Engineer: The target is a Helicobacter transport-associated OB type 1 domain-containing protein, possibly just one domain of it: MNQLKAQIISLQESENILFIKMSAQDYCFSAVGLGGDYVLWEQVDLCFKESDVMLAHPKSAGLISARNKFLSPILHIEHNGVLARVEFDVLETKVCALITYEALRELQVEQHDKFYWFVKSSDLIVQKRA

The starting binder is a nanobody: EVQLQASGGGLVQAGGSLRLSCAASGSTSSSLQSAWYRQSPGKERELVAKSSGRYTKYADSVKGRFTISNDAAKNTVDLQMNSLKPEDTAVYYCNAVYEKASGGVNLFITVWGQGTQVTVSS

Predicted starting complex, target first:
């Protein structure tokens, strides 16, 4: 489970659907929620599964529906022939992606390279801090 | 390229009023958040007021005296300062936070204006 610290910057509500924009330093994250008592400028934790993180090659920056898309250097790669775990250097912490080994090879993912990583707004979990 | 220009500072007697304006140029979209900060000599820059949509937040020292607002006709974010005190003397800075989707990456860009001096005489 990936976890980042962030602050709520914008809240929009329509028909019980809440669109939340959050700042993690200069990174702009957005999430979609159903209800909840979120407060503008509140400090929150952003949580998302490693398997929900997708990668794209730096030369293949296209238009995609994922609203959380960033370019980061790769710190470490670990694989077992079926799965690969790619660790990114993000905001003085780590973001990990779990992809297939075939995807790793096809994308030619290498340590210390910069790759796009992205996650859909519907795959983010916004956790309030106690 | 977005640029912010703060204006409206000056010399005023205690109990007086000033209106500061922060004008944005070079932007095709409105900011997500706008704020006014101030810095007195020998002190750190402190938040005075910020707004995001219909929501506002003020420093305790200025609540009830200062009002942050948007002026859509002038494309400015204004700070109305009433009942000014000598301790309000400072250089006032505005900033704004924008979304910038450049190169397929979604970032916030914080833009700062140059300062405008406010001096409140006793």

How does it sit?

Analyst: All structures and outcomes here are computed, not measured. Numbering is sequential along each chain, without an antibody scheme.

The binder's CDR3 loop pairs backbone to backbone with the target, Asn106 with target Cys28 and Lys69, and Phe108 with target Asp26. Binder Val105, Leu107 and Phe108 add packing, while Glu99 forms a salt bridge with target Lys21. CDR1 and CDR2 gather around target Ile9, Leu40 and Trp41.

Engineer: The first round changes binder Leu32 to Ile in CDR1 and Tyr55 to Gln in CDR2. What happens?

Analyst: The pair ranks better and is carried forward. Leu32 only grazes target Ile9, Ser10 and Lys21, whereas Ile32 settles against Ile9 and Ser10. Gln55 keeps the tyrosine's contacts with target Leu40 and Trp41. Branching nearer the backbone may help isoleucine fit, but neither substitution can be credited alone.

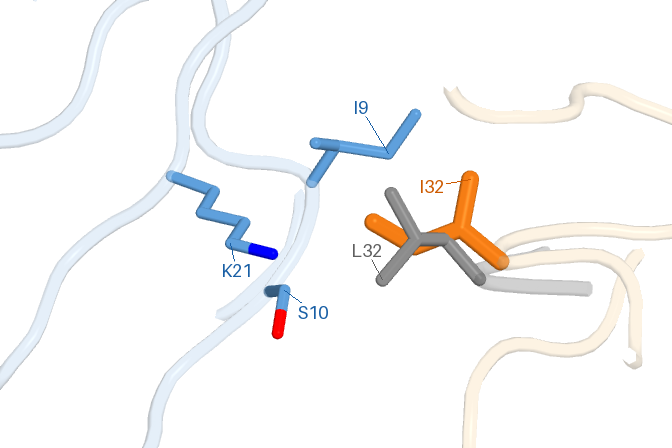
Leu32 to Ile, with the old side chain gray, the new one orange, and target Ile9, Ser10 and Lys21 blue. Dashes in these pictures mark polar contacts in a single prediction; the text follows the consensus of the predictions, so the two can differ.

Engineer: What about Gln55 to Gly?

Analyst: It ranks far worse than the best design so far, so Gln55 stays. The glutamine rests on target Leu40 and Trp41, and the glycine variant cannot be placed reliably. There are no trustworthy new contacts to explain the drop.

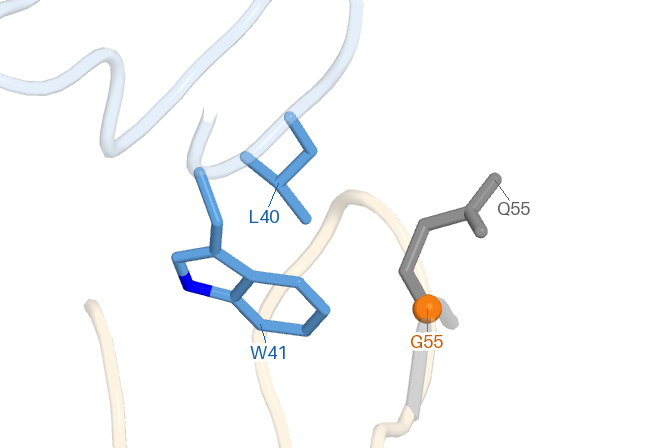
Gln55 to Gly, overlaid on the earlier pose beside target Leu40 and Trp41.

Engineer: And Asn106 to Val, in CDR3?

Analyst: That ranks worse and is dropped. Besides its backbone pairing, Asn106 hydrogen-bonds to the backbone of target Arg67 and Lys69 and touches Phe70. Valine's side chain cannot form such bonds, which may matter, though the variant's pose is uncertain.

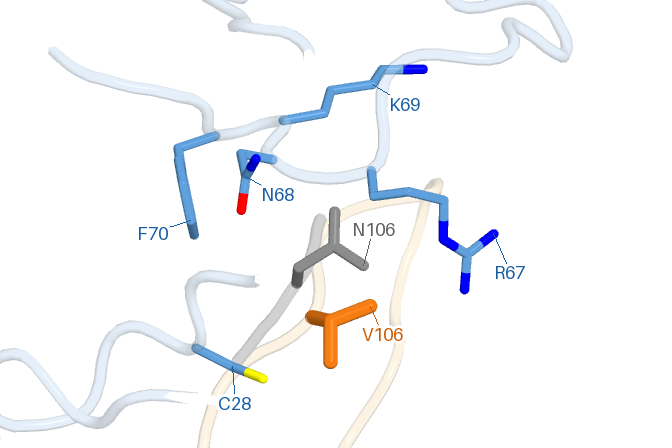
Asn106 to Val near target Cys28, Arg67, Lys69 and Phe70.

Engineer: How do Asn106 to Leu and Phe108 to Leu fare together?

Analyst: They rank about the same, and neither is kept. Leu106 loses the asparagine's hydrogen bonds and only skims target Cys28, Lys69 and Phe70. Leu108 preserves the phenylalanine's packing against target Ile9, Ser23, Asp26, Tyr27 and Cys28, and its backbone bond to Asp26. One substitution might offset the other, but this round cannot separate them.

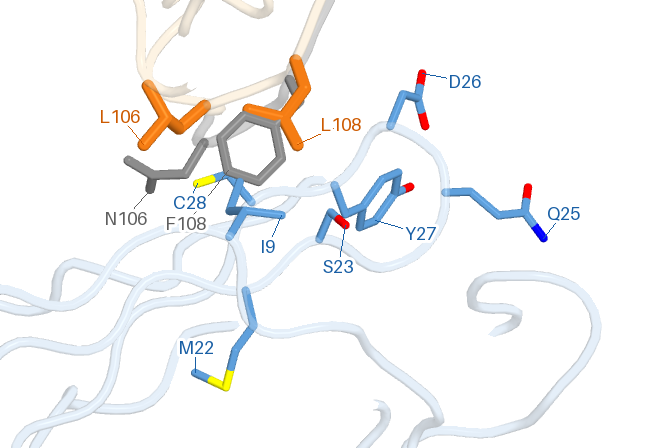
Phe108 to Leu and Asn106 to Leu, with target Ile9, Ser23, Asp26, Tyr27 and Cys28.

Engineer: What does Val105 to Ser do in the same loop?

Analyst: It ranks better, giving a new best design so far. Valine lies against target Lys69, Phe70 and Tyr116. Serine keeps only the Phe70 packing but hydrogen-bonds to the backbone of target Leu71, and binder Gly103 gains a bond to target Lys69. A small hydroxyl group seems to suit this stretch of strand, despite some lost contacts elsewhere.

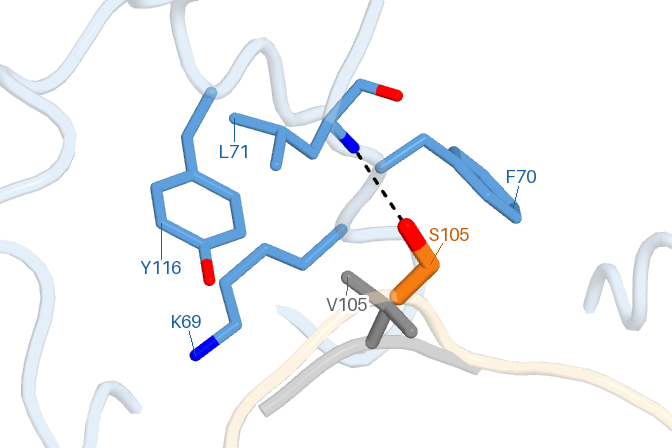
Val105 to Ser beside target Lys69, Phe70, Leu71 and Tyr116.

Engineer: And Lys50 to Val, in CDR2?

Analyst: The ranking is essentially unchanged, so Lys50 stays. Lysine leans on target Trp41, while valine reaches both Leu40 and Trp41. Nearby, binder Gln33 and Leu47 gain packing on that tryptophan and binder Lys57 loses it, so the changes may cancel.

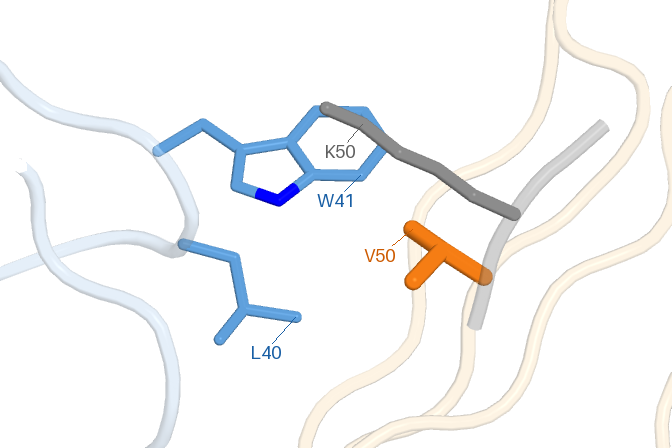
Lys50 to Val next to target Leu40 and Trp41.

Engineer: The next round combines Gly104 to Trp with Phe108 to Leu, both in CDR3. How does it compare?

Analyst: This design ranks better, and both substitutions are kept. Gly104 hardly reaches target Lys69 and Tyr116. Tryptophan spreads across target Ala61, Ile64, Lys69, Tyr116 and Phe118, and hydrogen-bonds to the backbone of Gly62. Leu108 covers much the same patch as phenylalanine, while binder Asn106 gains bonds to target Lys69. The broad indole ring plausibly fills unused surface, though the gain belongs to the pair.

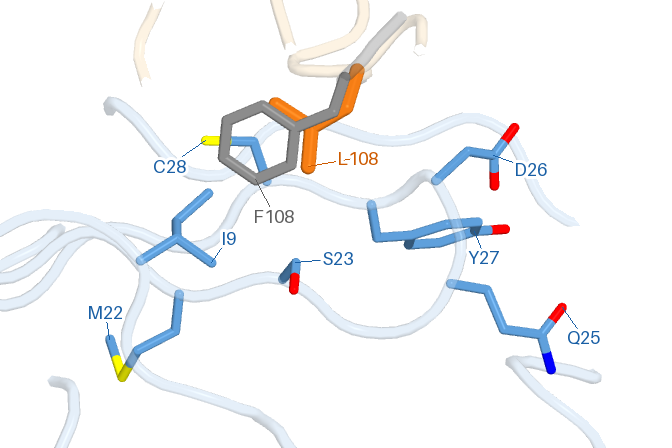
Phe108 to Leu among target Ile9, Met22, Ser23, Asp26, Tyr27 and Cys28.

Engineer: What about Gln55 to Tyr, the starting residue?

Analyst: It ranks about level, and Gln55 remains. Glutamine now touches target Leu40, and tyrosine adds Trp41. That extra aromatic contact apparently contributes little.

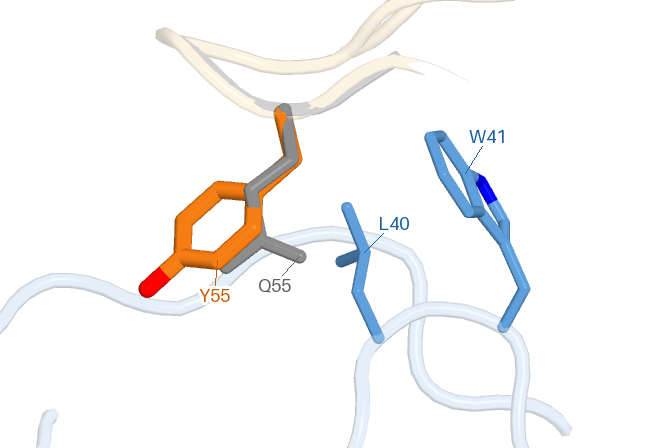
Gln55 to Tyr beside target Leu40 and Trp41.

Engineer: And Gln33 to Ile in CDR1, with Trp104 to Glu?

Analyst: Together they rank worse and are set aside. Position 33 trades a hydrogen bond to target Trp41 for packing against Ile9 and Trp41. Glu104 merely brushes target Lys69 and Tyr116, giving up the tryptophan's broad coverage and its bond to Gly62. A smaller, charged side chain probably suits that largely nonpolar patch poorly, although either substitution could contribute.

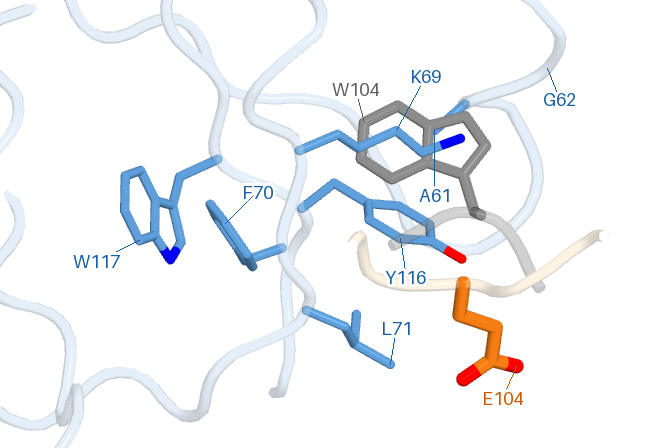
Trp104 to Glu near target Ala61, Gly62, Lys69 and Tyr116.

Engineer: What comes of Glu99 to Leu with Leu108 to Asp, in CDR3?

Analyst: The result ranks far worse and is discarded. It has no dependable pose, so any explanation is inference. Leucine cannot keep Glu99's salt bridge to target Lys21, and aspartate would put a negative charge where Leu108 meets target Ile9, Tyr27 and the acidic Asp26.

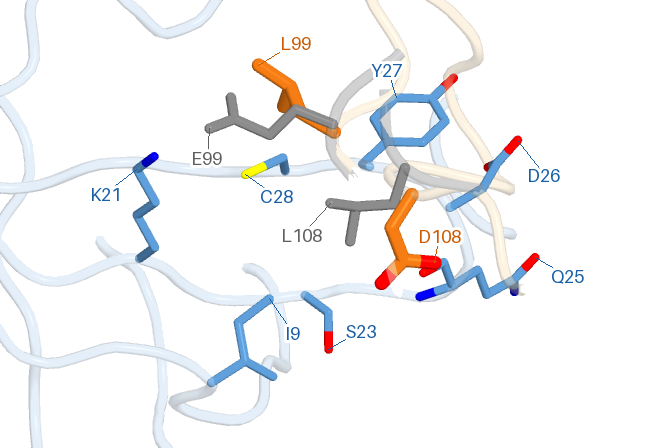
Leu108 to Asp and Glu99 to Leu, overlaid on the earlier pose with target Ile9, Lys21, Asp26 and Tyr27.

Engineer: How does Gln55 to Gly fare on the best design so far?

Analyst: This time it ranks better and is carried forward. Glutamine rests on target Leu40, while glycine scarcely meets Leu40 or Trp41, so the contacts do not explain the gain. The same substitution ranks far worse before Trp104, Ser105 and Leu108 are in the binder, suggesting that its effect depends on the rest of the design.

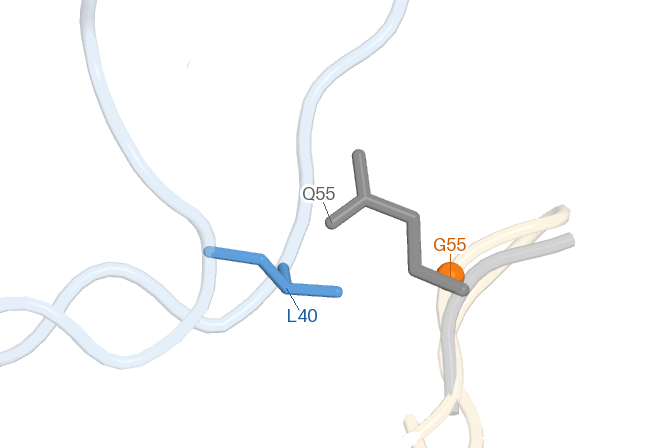
Gln55 to Gly beside target Leu40.

Engineer: And Asn106 to Leu on its own?

Analyst: It ranks far worse, so Asn106 stays. Asparagine pairs with the backbone of target Cys28 and Lys69, bonds further to Lys69 through its side chain, and packs against Phe70. Leucine makes only glancing contact, and binder Ser105 loses its bond to target Leu71. The amide appears to hold this segment in place, though the earlier level result with Leu106 and Leu108 suggests its importance varies with context.

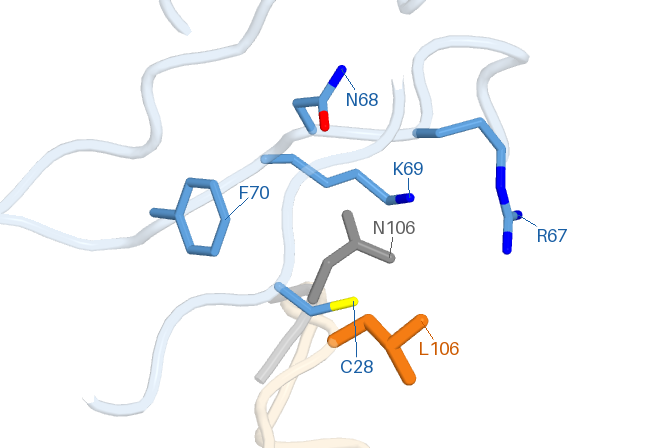
Asn106 to Leu near target Cys28, Arg67, Lys69 and Phe70.

Engineer: What about Trp104 to Phe with Asn106 to Arg?

Analyst: That combination ranks far worse and is not kept. Phe104 retains much of the tryptophan's patch but loses target Ala56, Phe118 and the hydrogen bond to Gly62. Arg106 gives up the asparagine's bonds and brings a positive charge close to target Arg67. Repulsion and lost contacts may both play a part.

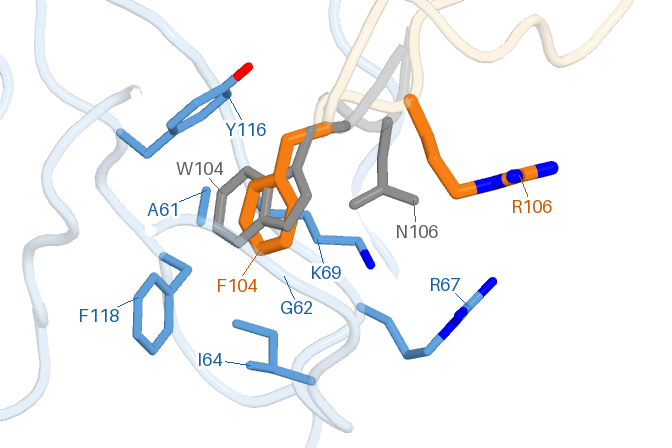
Trp104 to Phe and Asn106 to Arg, with target Gly62, Arg67, Lys69, Tyr116 and Phe118.

Engineer: How do Ser105 to Val and Leu108 to Phe compare?

Analyst: Restoring these starting residues ranks far worse, so Ser105 and Leu108 remain. Valine cannot make serine's side-chain bond to target Leu71, and phenylalanine needs more room than leucine around target Ile9 and Tyr27. Both are accommodated in earlier designs, so the loop may fit differently with Trp104 present, but the variant's placement is too uncertain to tell.

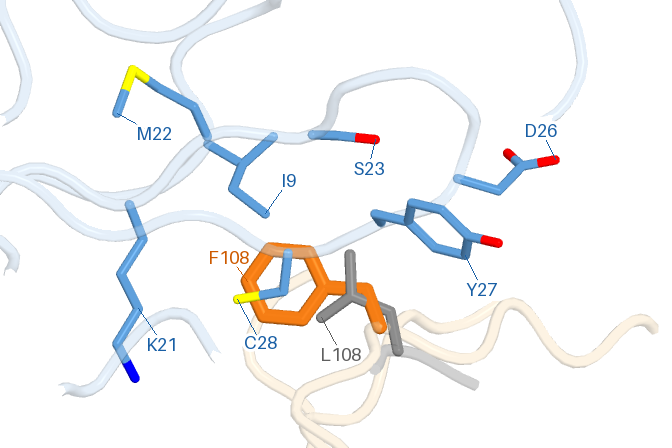
Leu108 to Phe among target Ile9, Ser23, Asp26, Tyr27 and Cys28.

Engineer: And Lys50 to Met with Leu108 to Tyr?

Analyst: This pair ranks far worse and is dropped. Lys50 lies against target Trp41 and Leu108 against the patch around target Tyr27, but no reliable arrangement emerges for their replacements. Tyrosine may be too bulky or polar here, although methionine's share is unknown.

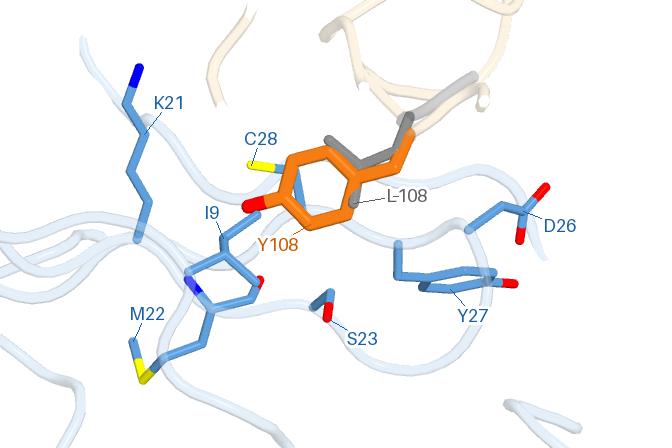
Leu108 to Tyr, overlaid on the earlier pose with target Ile9, Ser23, Asp26 and Tyr27.

Engineer: What does Gly55 to Asp do?

Analyst: It ranks worse, leaving Gly55 in place. Aspartate packs against target Leu40, which glycine hardly touches. Placing a charge beside that nonpolar side chain may cost more than the contact returns.

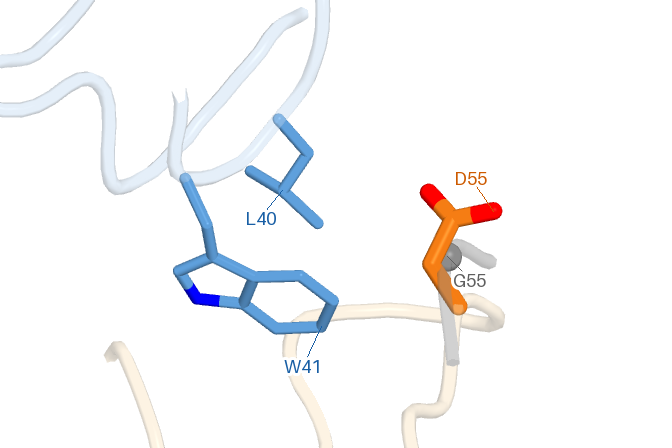
Gly55 to Asp next to target Leu40 and Trp41.

Engineer: And Asn106 to Ile?

Analyst: The variant ranks far worse, and Asn106 is retained. Its pose is unresolved, but isoleucine, like valine and leucine, lacks the amide that bonds to target Lys69. Losing that group is a plausible cause.

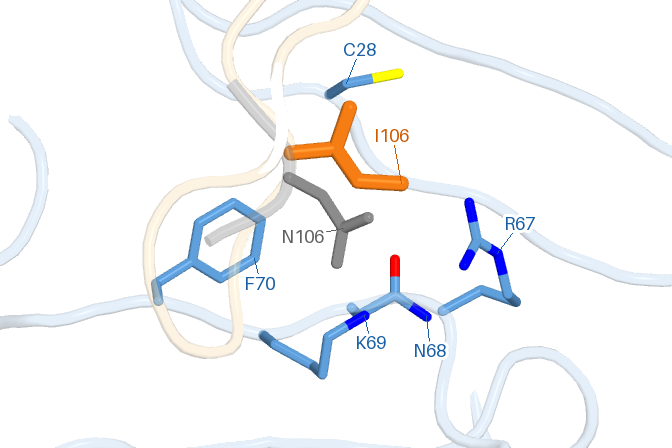
Asn106 to Ile, overlaid on the earlier pose with target Cys28, Arg67, Lys69 and Phe70.

Engineer: Which design is best overall?

Analyst: It carries Leu32 to Ile, Tyr55 to Gly, Gly104 to Trp, Val105 to Ser and Phe108 to Leu. It ranks far better than the start, with a confidently predicted interface.

Its sequence is: EVQLQASGGGLVQAGGSLRLSCAASGSTSSSIQSAWYRQSPGKERELVAKSSGRGTKYADSVKGRFTISNDAAKNTVDLQMNSLKPEDTAVYYCNAVYEKASGWSNLLITVWGQGTQVTVSS

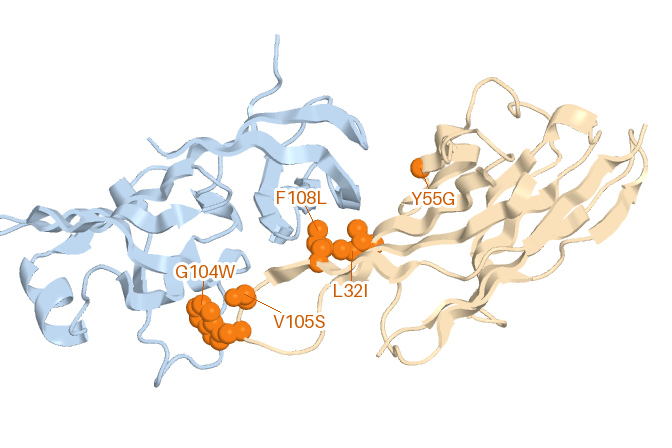
The final complex, with the target pale blue, the binder pale orange, and side chains that differ from the start as orange spheres.

Engineer: So what does this target want from a binder?

Analyst: The predictions favor a CDR3 that pairs with the backbone of target Asp26, Cys28 and Lys69. Along that loop, they favor tryptophan at 104 to cover the patch around target Ile64, Tyr116 and Phe118, serine at 105 to reach the backbone of target Leu71, asparagine at 106 to bond with target Lys69, and leucine at 108 against target Ile9 and Tyr27. The evidence for 104 and 108 comes only from paired substitutions.

The best model also keeps binder Glu99 near target Lys21 and Arg67, Ile32 against target Ile9, and Gln33, Lys50 and Lys57 around target Trp41. Glycine is favored at binder position 55, but only with the remodelled CDR3.

In that setting, the predictions argue against aliphatic residues at 106 and aspartate at 55. Less directly, they disfavor arginine at 106, acidic residues at 104 or 108, aromatic rings at 108, and removing the charge at 99.